User: My target is LYR motif-containing protein 2 from Mollusca, possibly just one domain of it: MSRRLPKNVMTLERFMLRAEVLKLYKQMLRLVRKIPDQNQRQQLQNFIRQDFELNKSIEDEQAIRMNLMRGKNSMKELERTVNLAQ

My starting design is a 92-residue minibinder: SDEEDAYFDAAEDGLEDFYKNYKGSKEIKKTVKKIIKIVKKARKAKKKEKKKLLAEAMQLIDDLLVEMPDGDVFAIMLFNILEILLEIDPMQ

Structure prediction before any mutation:
Amino acid sequence: MSRRLPKNVMTLERFMLRAEVLKLYKQMLRLVRKIPDQNQRQQLQNFIRQDFELNKSIEDEQAIRMNLMRGKNSMKELERTVNLAQ
Amino acid sequence: SDEEDAYFDAAEDGLEDFYKNYKGSKEIKKTVKKIIKIVKKARKAKKKEKKKLLAEAMQLIDDLLVEMPDGDVFAIMLFNILEILLEIDPMQ
Repeated sequence: MSRRLPKNVMTLERFMLRAEVLKLYKQMLRLVRKIPDQNQRQQLQNFIRQDFELNKSIEDEQAIRMNLMRGKNSMKELERTVNLAQ
Repeated sequence: SDEEDAYFDAAEDGLEDFYKNYKGSKEIKKTVKKIIKIVKKARKAKKKEKKKLLAEAMQLIDDLLVEMPDGDVFAIMLFNILEILLEIDPMQ
């Protein structure tokens, strides 16, 4: 039987999920840095910031996990794009 | 505006807390000091120069995040500050 955690304990779980989001964000930044064209790099970097919902507070743990799955799929697409541009 | 000033307050407070409490790399701490100066300048700048300065600050944050360890509390602080700066200029 699990009890719903207090809000400050949810902050710890939120922190750990936030760290996973940051890890994926950093992986995507590293991929974008392989792109030689500065304008294309800037456009993709802006897209990545918006795609990772940096401006939104996500309070639902399931919504955060769904966004992580979207981000991982986006990273695969980005990796394919970067590899084709080489 | 009062909302914009609140976002700048939050960003500057967060960056200054980082600078005060961070005990790691001198290079990271030095870069954070540079970011603080840019954000303070952006606060006073007009729309066009403000966007340029905010873009510079956010690029420096990205540079730091790439170099910092995953799961670092201070990296999370910078990620949160990046989010605040994006709220000031959402159409960067």

How does it sit on the target?

Model: It docks through helices 3 and 4 and the loop between them. Binder L65, V66, V73, I76, F79 and L82 cover a hydrophobic patch that includes target F15, L22, Y25 and L29. Around it, binder D62, D63, D70 and E83 form salt bridges with target R49, R33, K26 and R18, respectively. All structures and outcomes here are computed predictions, unverified by measurement.

User: Is Q59N+V66L+N80E an improvement over the starting design?

Model: Yes, a predicted improvement, and it becomes the incumbent, the design that further mutations build on. In helix 3, V66 touches target L29 and R33 and has a backbone hydrogen bond with R30; the longer leucine lies against all of these and K26. N59 moves its hydrogen bond from target Q45 to R49, and E80 turns a hydrogen bond with target R18 into a salt bridge. Broader packing and charge pairing may both contribute.

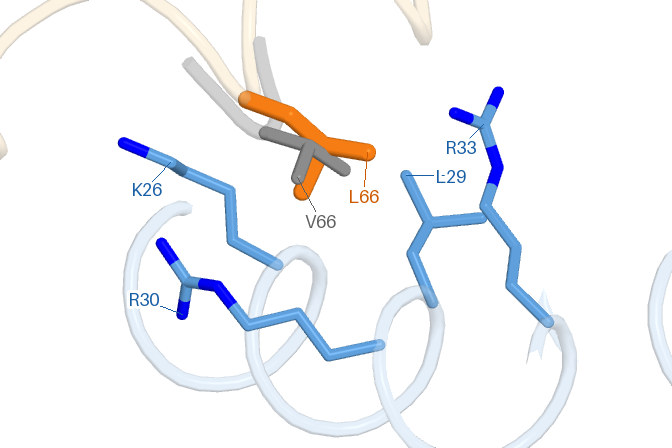
V66L beside target K26, L29, R30 and R33, with the old side chain gray, the new one orange and target residues blue. Throughout, dashed lines are the polar contacts of just the one model drawn; a bond that most other predictions lack is treated as absent in the text.

User: What's the binding verdict on A55N+E83L+L86T+P90M?

Model: Favorable: stronger predicted binding, making this the incumbent. Previously idle positions engage, with binder N55 hydrogen-bonding to target Q42 and R49, and M90 resting on target Q50 and L54. L83 gives up the salt bridge to target R18 but adds F52 and E53 to its K56 contact, while T86 keeps target R49 and E53 and adds Q50. The wider footprint seems to outweigh some lost packing by binder I76 and F79.

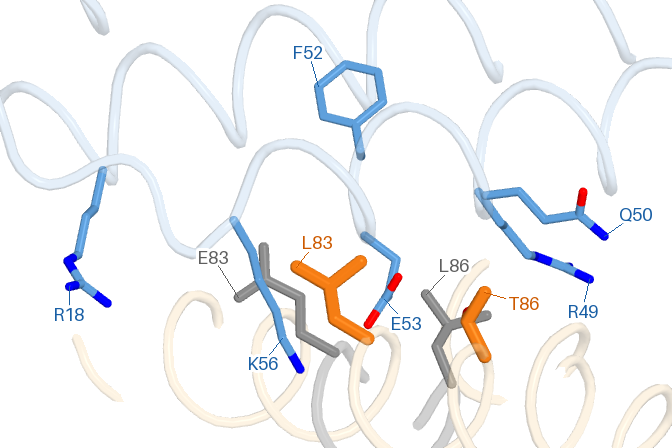
E83L and L86T with target R18, R49, Q50, F52, E53 and K56.

User: Would L65A+V73L+F79W+L82N help or hurt the interaction?

Model: Hurt, and badly, by prediction. Alanine loses L65's hold on target L22 and Y25, and W79 lacks F79's contact with target F52. L73 and N82 only graze target F15 and Y25, where their predecessors sit snugly. The hydrophobic center probably loosens in several places at once.

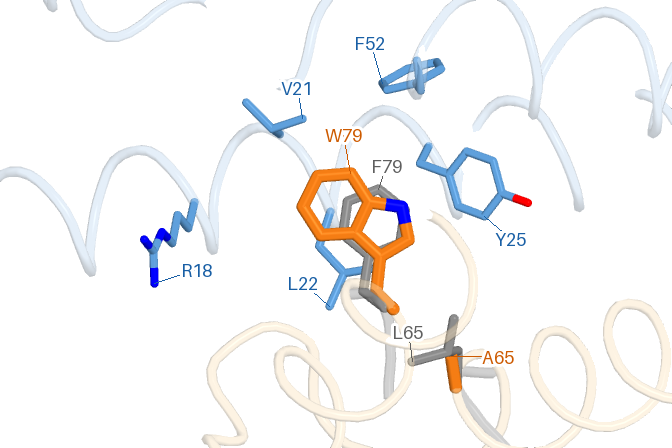
F79W and L65A with target V21, L22, Y25 and F52.

User: So if I introduce D62Y+I76E+F79I+L82F, does binding go down?

Model: Yes, it is predicted to drop sharply. The variant has no reliable docked position, so its contacts are unknown. In the incumbent, D62 bonds with target Y25, Q45 and R49, while I76, F79 and L82 cover the hydrophobic patch. Removing that polar network, putting a charge by target F15 and reshaping the packing around Y25 could each be costly.

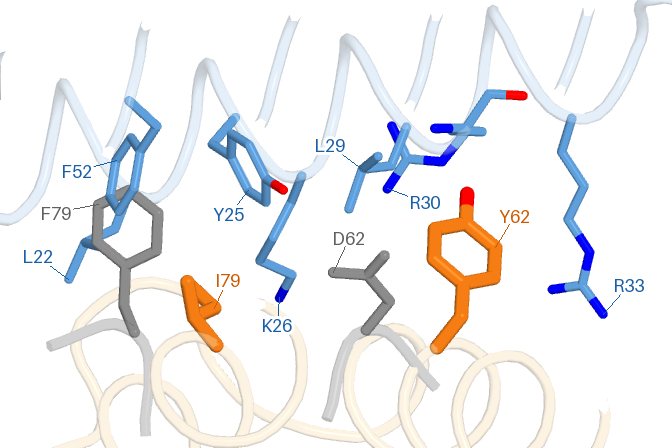
D62Y and F79I with target L22, Y25, L29 and F52.

User: Does binding survive D63N+L65F+L66Q intact?

Model: No, it weakens in the model. N63 reduces the salt bridge with target R33 to a hydrogen bond. Q66 hydrogen-bonds to target R30 but surrenders leucine's broad packing. F65 retains target L22 and Y25 and adds packing on K26, so any benefit there is apparently too small to compensate.

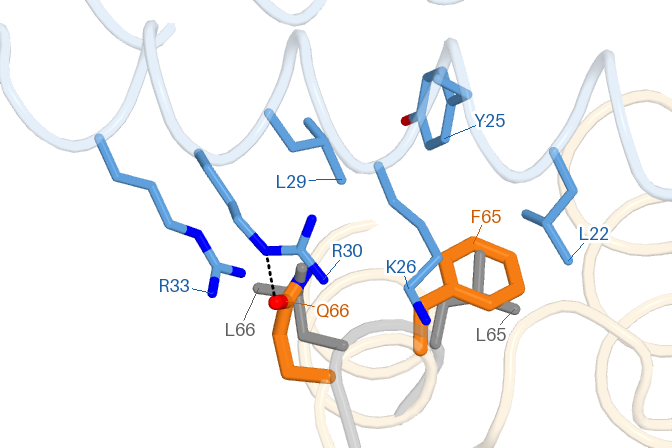
L65F and L66Q with target L22, Y25, K26, L29, R30 and R33.

User: Is I76D+F79V+L83V an improvement over the incumbent?

Model: No, it's predicted to be a large step backward. D76 abandons isoleucine's contacts with target F15 and A19. V79 no longer reaches target V21 or Y25, V83 loses target F52, and binder L65 also comes off the patch. Shorter or charged side chains on this face of helix 4 likely leave nonpolar surface poorly covered.

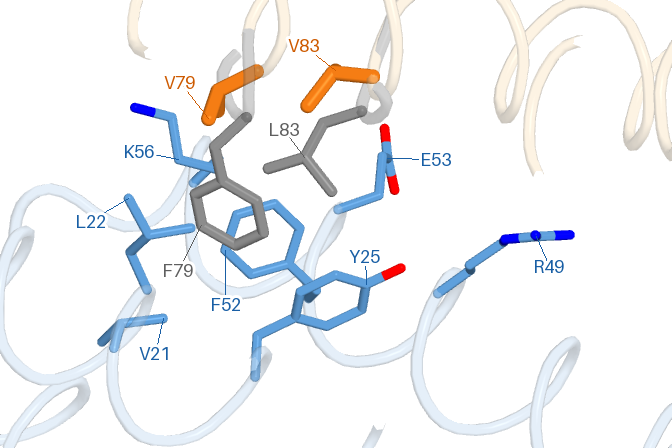
F79V and L83V with target V21, L22, Y25, F52, E53 and K56.

User: What's the binding verdict on V73P+I76V?

Model: Indifferent: no real change is predicted, so the incumbent stays. P73 still meets target F15, and V76 still meets target F15 and A19. Compact nonpolar side chains appear sufficient here, and proline may be tolerated because it lies near the start of helix 4.

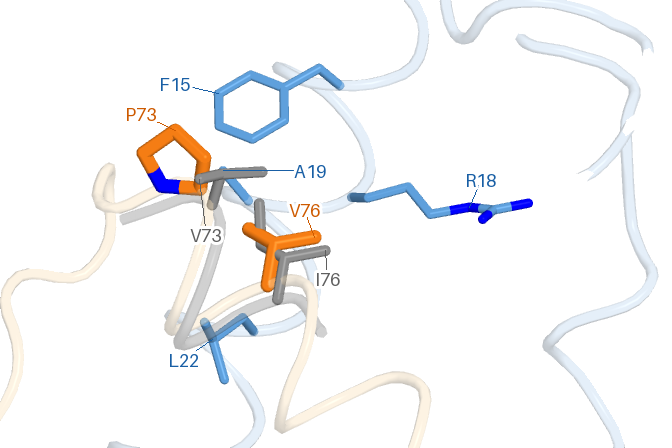
I76V and V73P with target F15, R18, A19 and L22.

User: Would D63N+A75K+E80A help or hurt?

Model: Hurt severely, according to the prediction, which yields no trustworthy arrangement of the complex. The mutations remove the acids that pair with target R33 and R18, and put a lysine where A75 skims target L22. All three make the binder more positive, which plausibly suits this arginine- and lysine-rich site poorly.

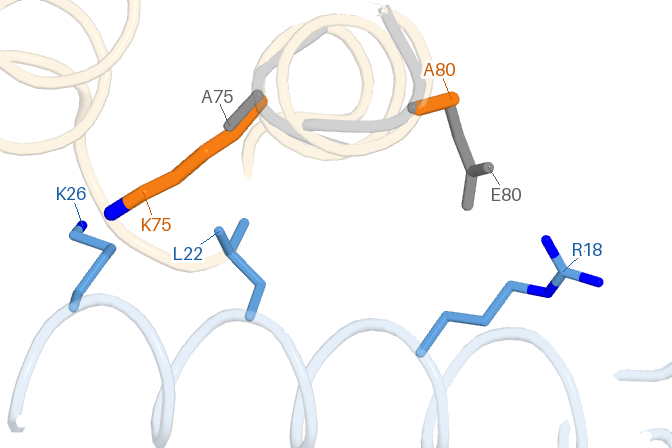
E80A and A75K, laid onto the incumbent's pose, with target R18, L22 and K26.

User: If I introduce D63Y+L66G+E80R+E87D, does binding go down?

Model: Yes, predicted binding drops. Y63 and R80 forfeit the salt bridges to target R33 and R18. Glycine, with no side chain, leaves only a faint contact with target K26 in place of L66's packing, and may loosen helix 3. D87 gains a salt bridge to target K56 but remains near the like charge of target E53.

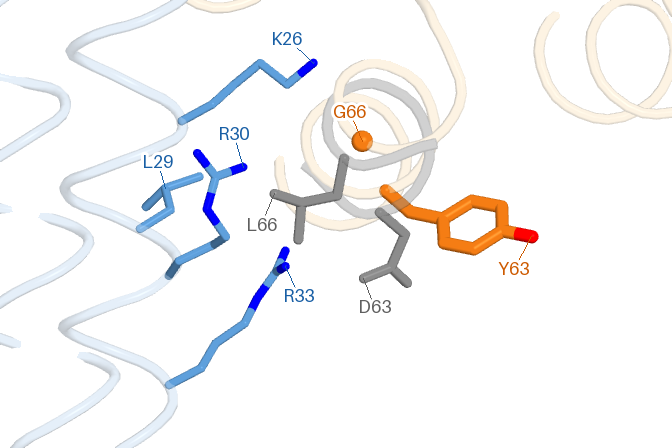
L66G and D63Y with target K26, L29, R30 and R33.

User: Does binding survive D17Y+I76V+M77L intact?

Model: Yes, intact in the model, though with no gain to carry forward. Binder positions 17, in helix 1, and 77, in helix 4, make no lasting contact with the target before or after. V76 preserves the packing on target F15 and A19, which fits an essentially unchanged interface.

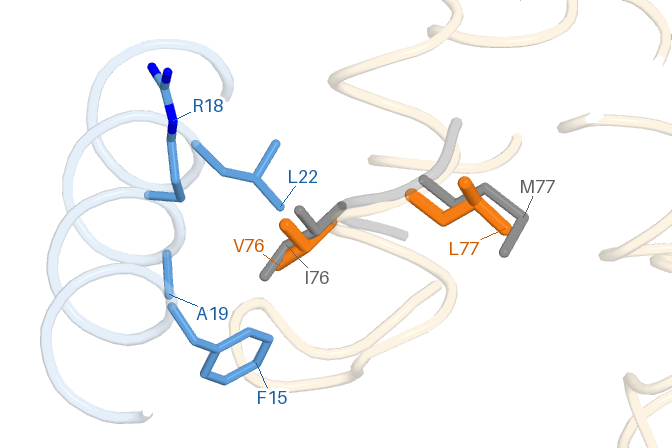
I76V and M77L with target F15, R18, A19 and L22.

User: Is M58R+M77L an improvement over the incumbent?

Model: No, it's predicted to be on par, and is not kept. Like methionine, R58 leans on target R49; it adds a backbone hydrogen bond there but brings positive charges together. Binder N55 and D62 lose their hydrogen bonds to target Q42 and Q45, and L77 stays out of contact. Gains and losses may simply cancel.

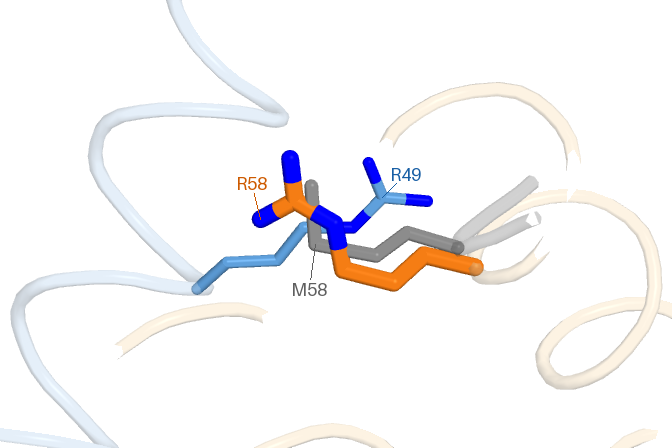
M58R beside target R49.

User: What's the binding verdict on N55Q+D70N+E80D?

Model: Indifferent: computed binding is about the same, and the incumbent stands. Q55 adds target N46 to its hydrogen-bond partners, and D80 preserves the salt bridge with target R18. In the loop, N70 trades the salt bridge with target K26 for a hydrogen bond, while binder L65 and M90 shed some packing. These conservative swaps probably retain enough of the polar network.

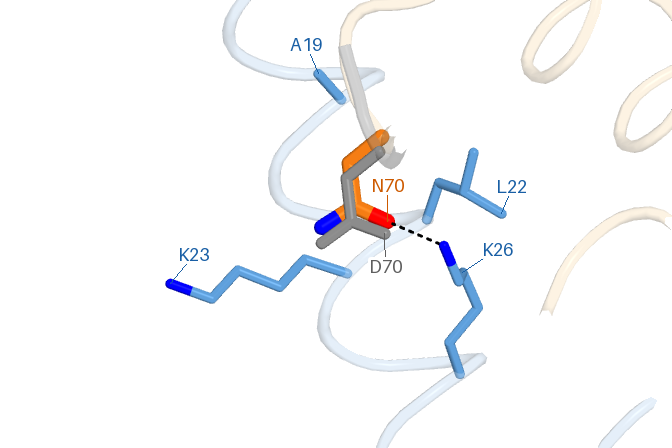
D70N with target A19, L22, K23 and K26.

User: Would I76V+E87R help or hurt?

Model: Help, by prediction, and this variant becomes the incumbent. E87 sits against target E53, acid beside acid, whereas R87 forms a salt bridge with it. Binder E80 also gains a salt bridge to target K56, and V76 keeps target F15 and A19. Better charge matching is a plausible explanation, since the earlier variants containing I76V are neutral, but neither mutation appears alone.

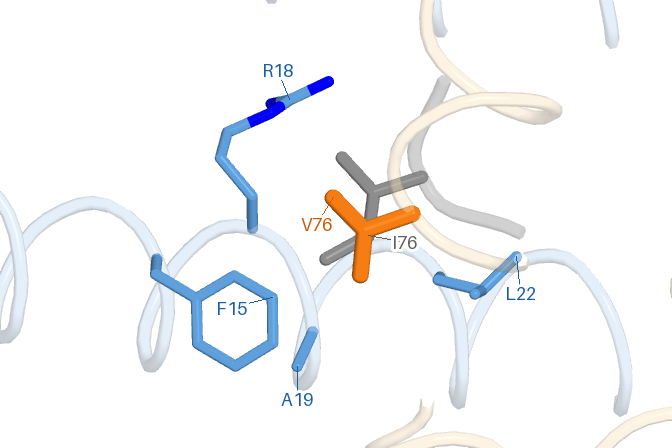
I76V with target F15, R18, A19 and L22.

User: So if I introduce M58I+L65F+E80R, does binding go down?

Model: Yes, it drops in the model. R80 loses E80's salt bridges to target R18 and K56, as might be expected of a positive side chain near positive partners. I58 still touches target R49. F65 adds packing on target K26 while binder L66 loses it, and binder N59 and D62 each give up hydrogen bonding, so the charge reversal may not be the only cost.

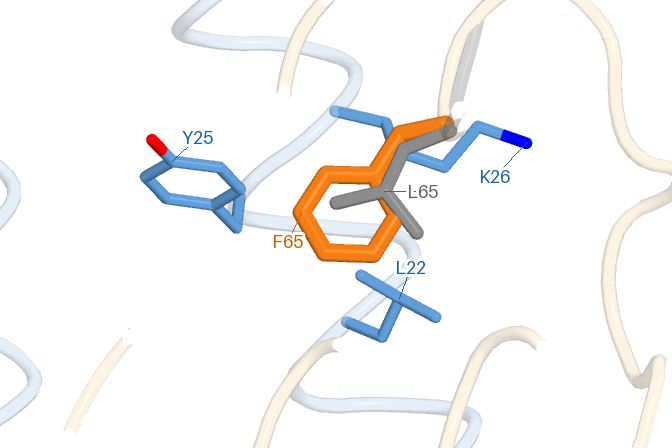
L65F with target L22, Y25 and K26.

User: Does binding survive L66T+D70Y+E80W+L83Y intact?

Model: No, it is predicted to weaken greatly, with no dependable docking from which to read contacts. The variant removes the acids that pair with target K26, R18 and K56, and replaces the leucines that lie against target L29 and F52. Lost charge pairing and crowding by bulky rings are both possible causes.

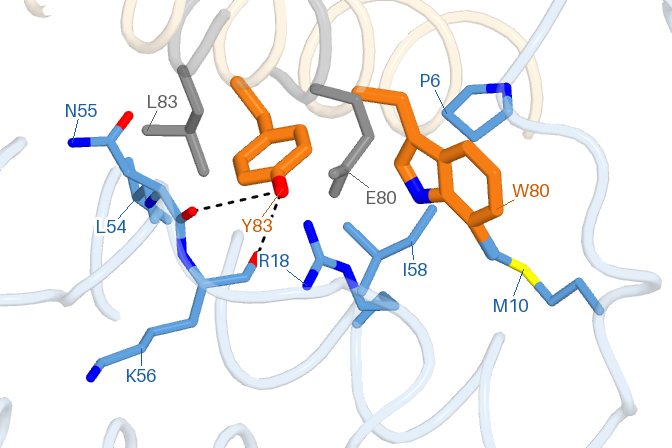
L83Y and E80W with target residues including R18, L54, N55 and K56.

User: Is L66F+D70E+G71N+R87S an improvement over the incumbent?

Model: No, it's a predicted step backward. F66 keeps leucine's partners, E70 keeps the salt bridge to target K26, and N71, like glycine, only brushes the target. S87 hydrogen-bonds to target E53 and K56, but the salt bridges from binder positions 87 and 80 to those residues disappear. Binder L65 also loses target Y25. These losses may outweigh the new contacts.

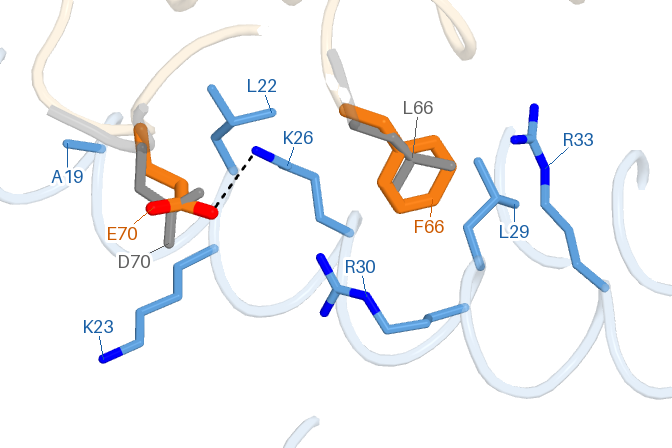
L66F and D70E with target L22, K23, K26, L29, R30 and R33.

User: What's the binding verdict on A75G+L83N?

Model: Unfavorable: weaker predicted binding. N83 stays against target E53 and K56 but loses leucine's contact with target F52, suggesting that a small polar side chain serves that aromatic surface poorly. G75 grazes target L22 as alanine does, although glycine could destabilize helix 4. Binder D70 also loses its packing on target K26.

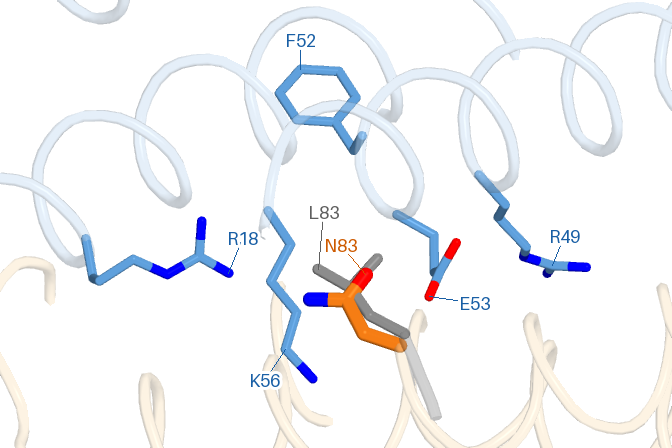
L83N with target R18, R49, F52, E53 and K56.

User: Which design comes out best overall?

Model: The one carrying A55N+Q59N+V66L+I76V+N80E+E83L+L86T+E87R+P90M. It has a confidently modelled interface and is predicted to bind far better than the starting design.

Its sequence is: SDEEDAYFDAAEDGLEDFYKNYKGSKEIKKTVKKIIKIVKKARKAKKKEKKKLLNEAMNLIDDLLLEMPDGDVFAVMLFEILLILTRIDMMQ

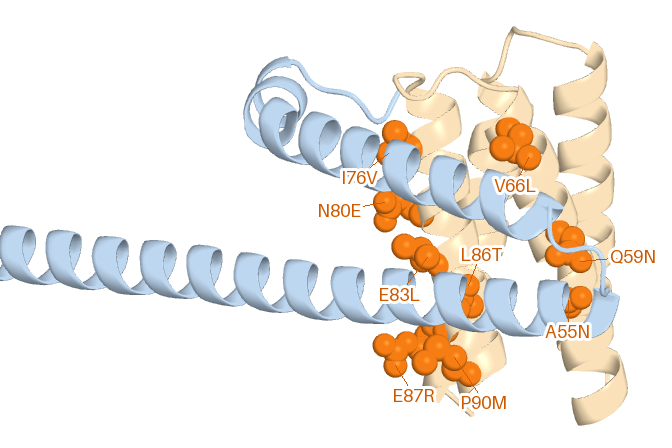
The whole final complex, with the target pale blue, the binder pale orange and side chains that differ from the start as orange spheres.

User: What does this target want from a binder?

Model: The predictions favor a hydrophobic center ringed by matched charges, though mutations come in groups and individual roles are inferred. Binder L65, F79 and L82 cover the area around target L22 and Y25, with leucines at 66 and 83 reaching target L29 and F52. Compact nonpolar residues at binder 73 and 76 suffice around target F15.

At the rim, they favor acids at binder 62, 63 and 80, facing target R49, R33 and R18 with K56, and an acid or amide at 70 facing target K26. Binder 87 faces the acidic target E53, so arginine is favored there. Amides at binder 55 and 59 add hydrogen bonds around target R49, and T86 and M90 extend the packing to target Q50.

The predictions disfavor variants that shrink the central side chains or make them polar, introduce several bulky rings together, or strip the acids from binder 62, 63 or 80.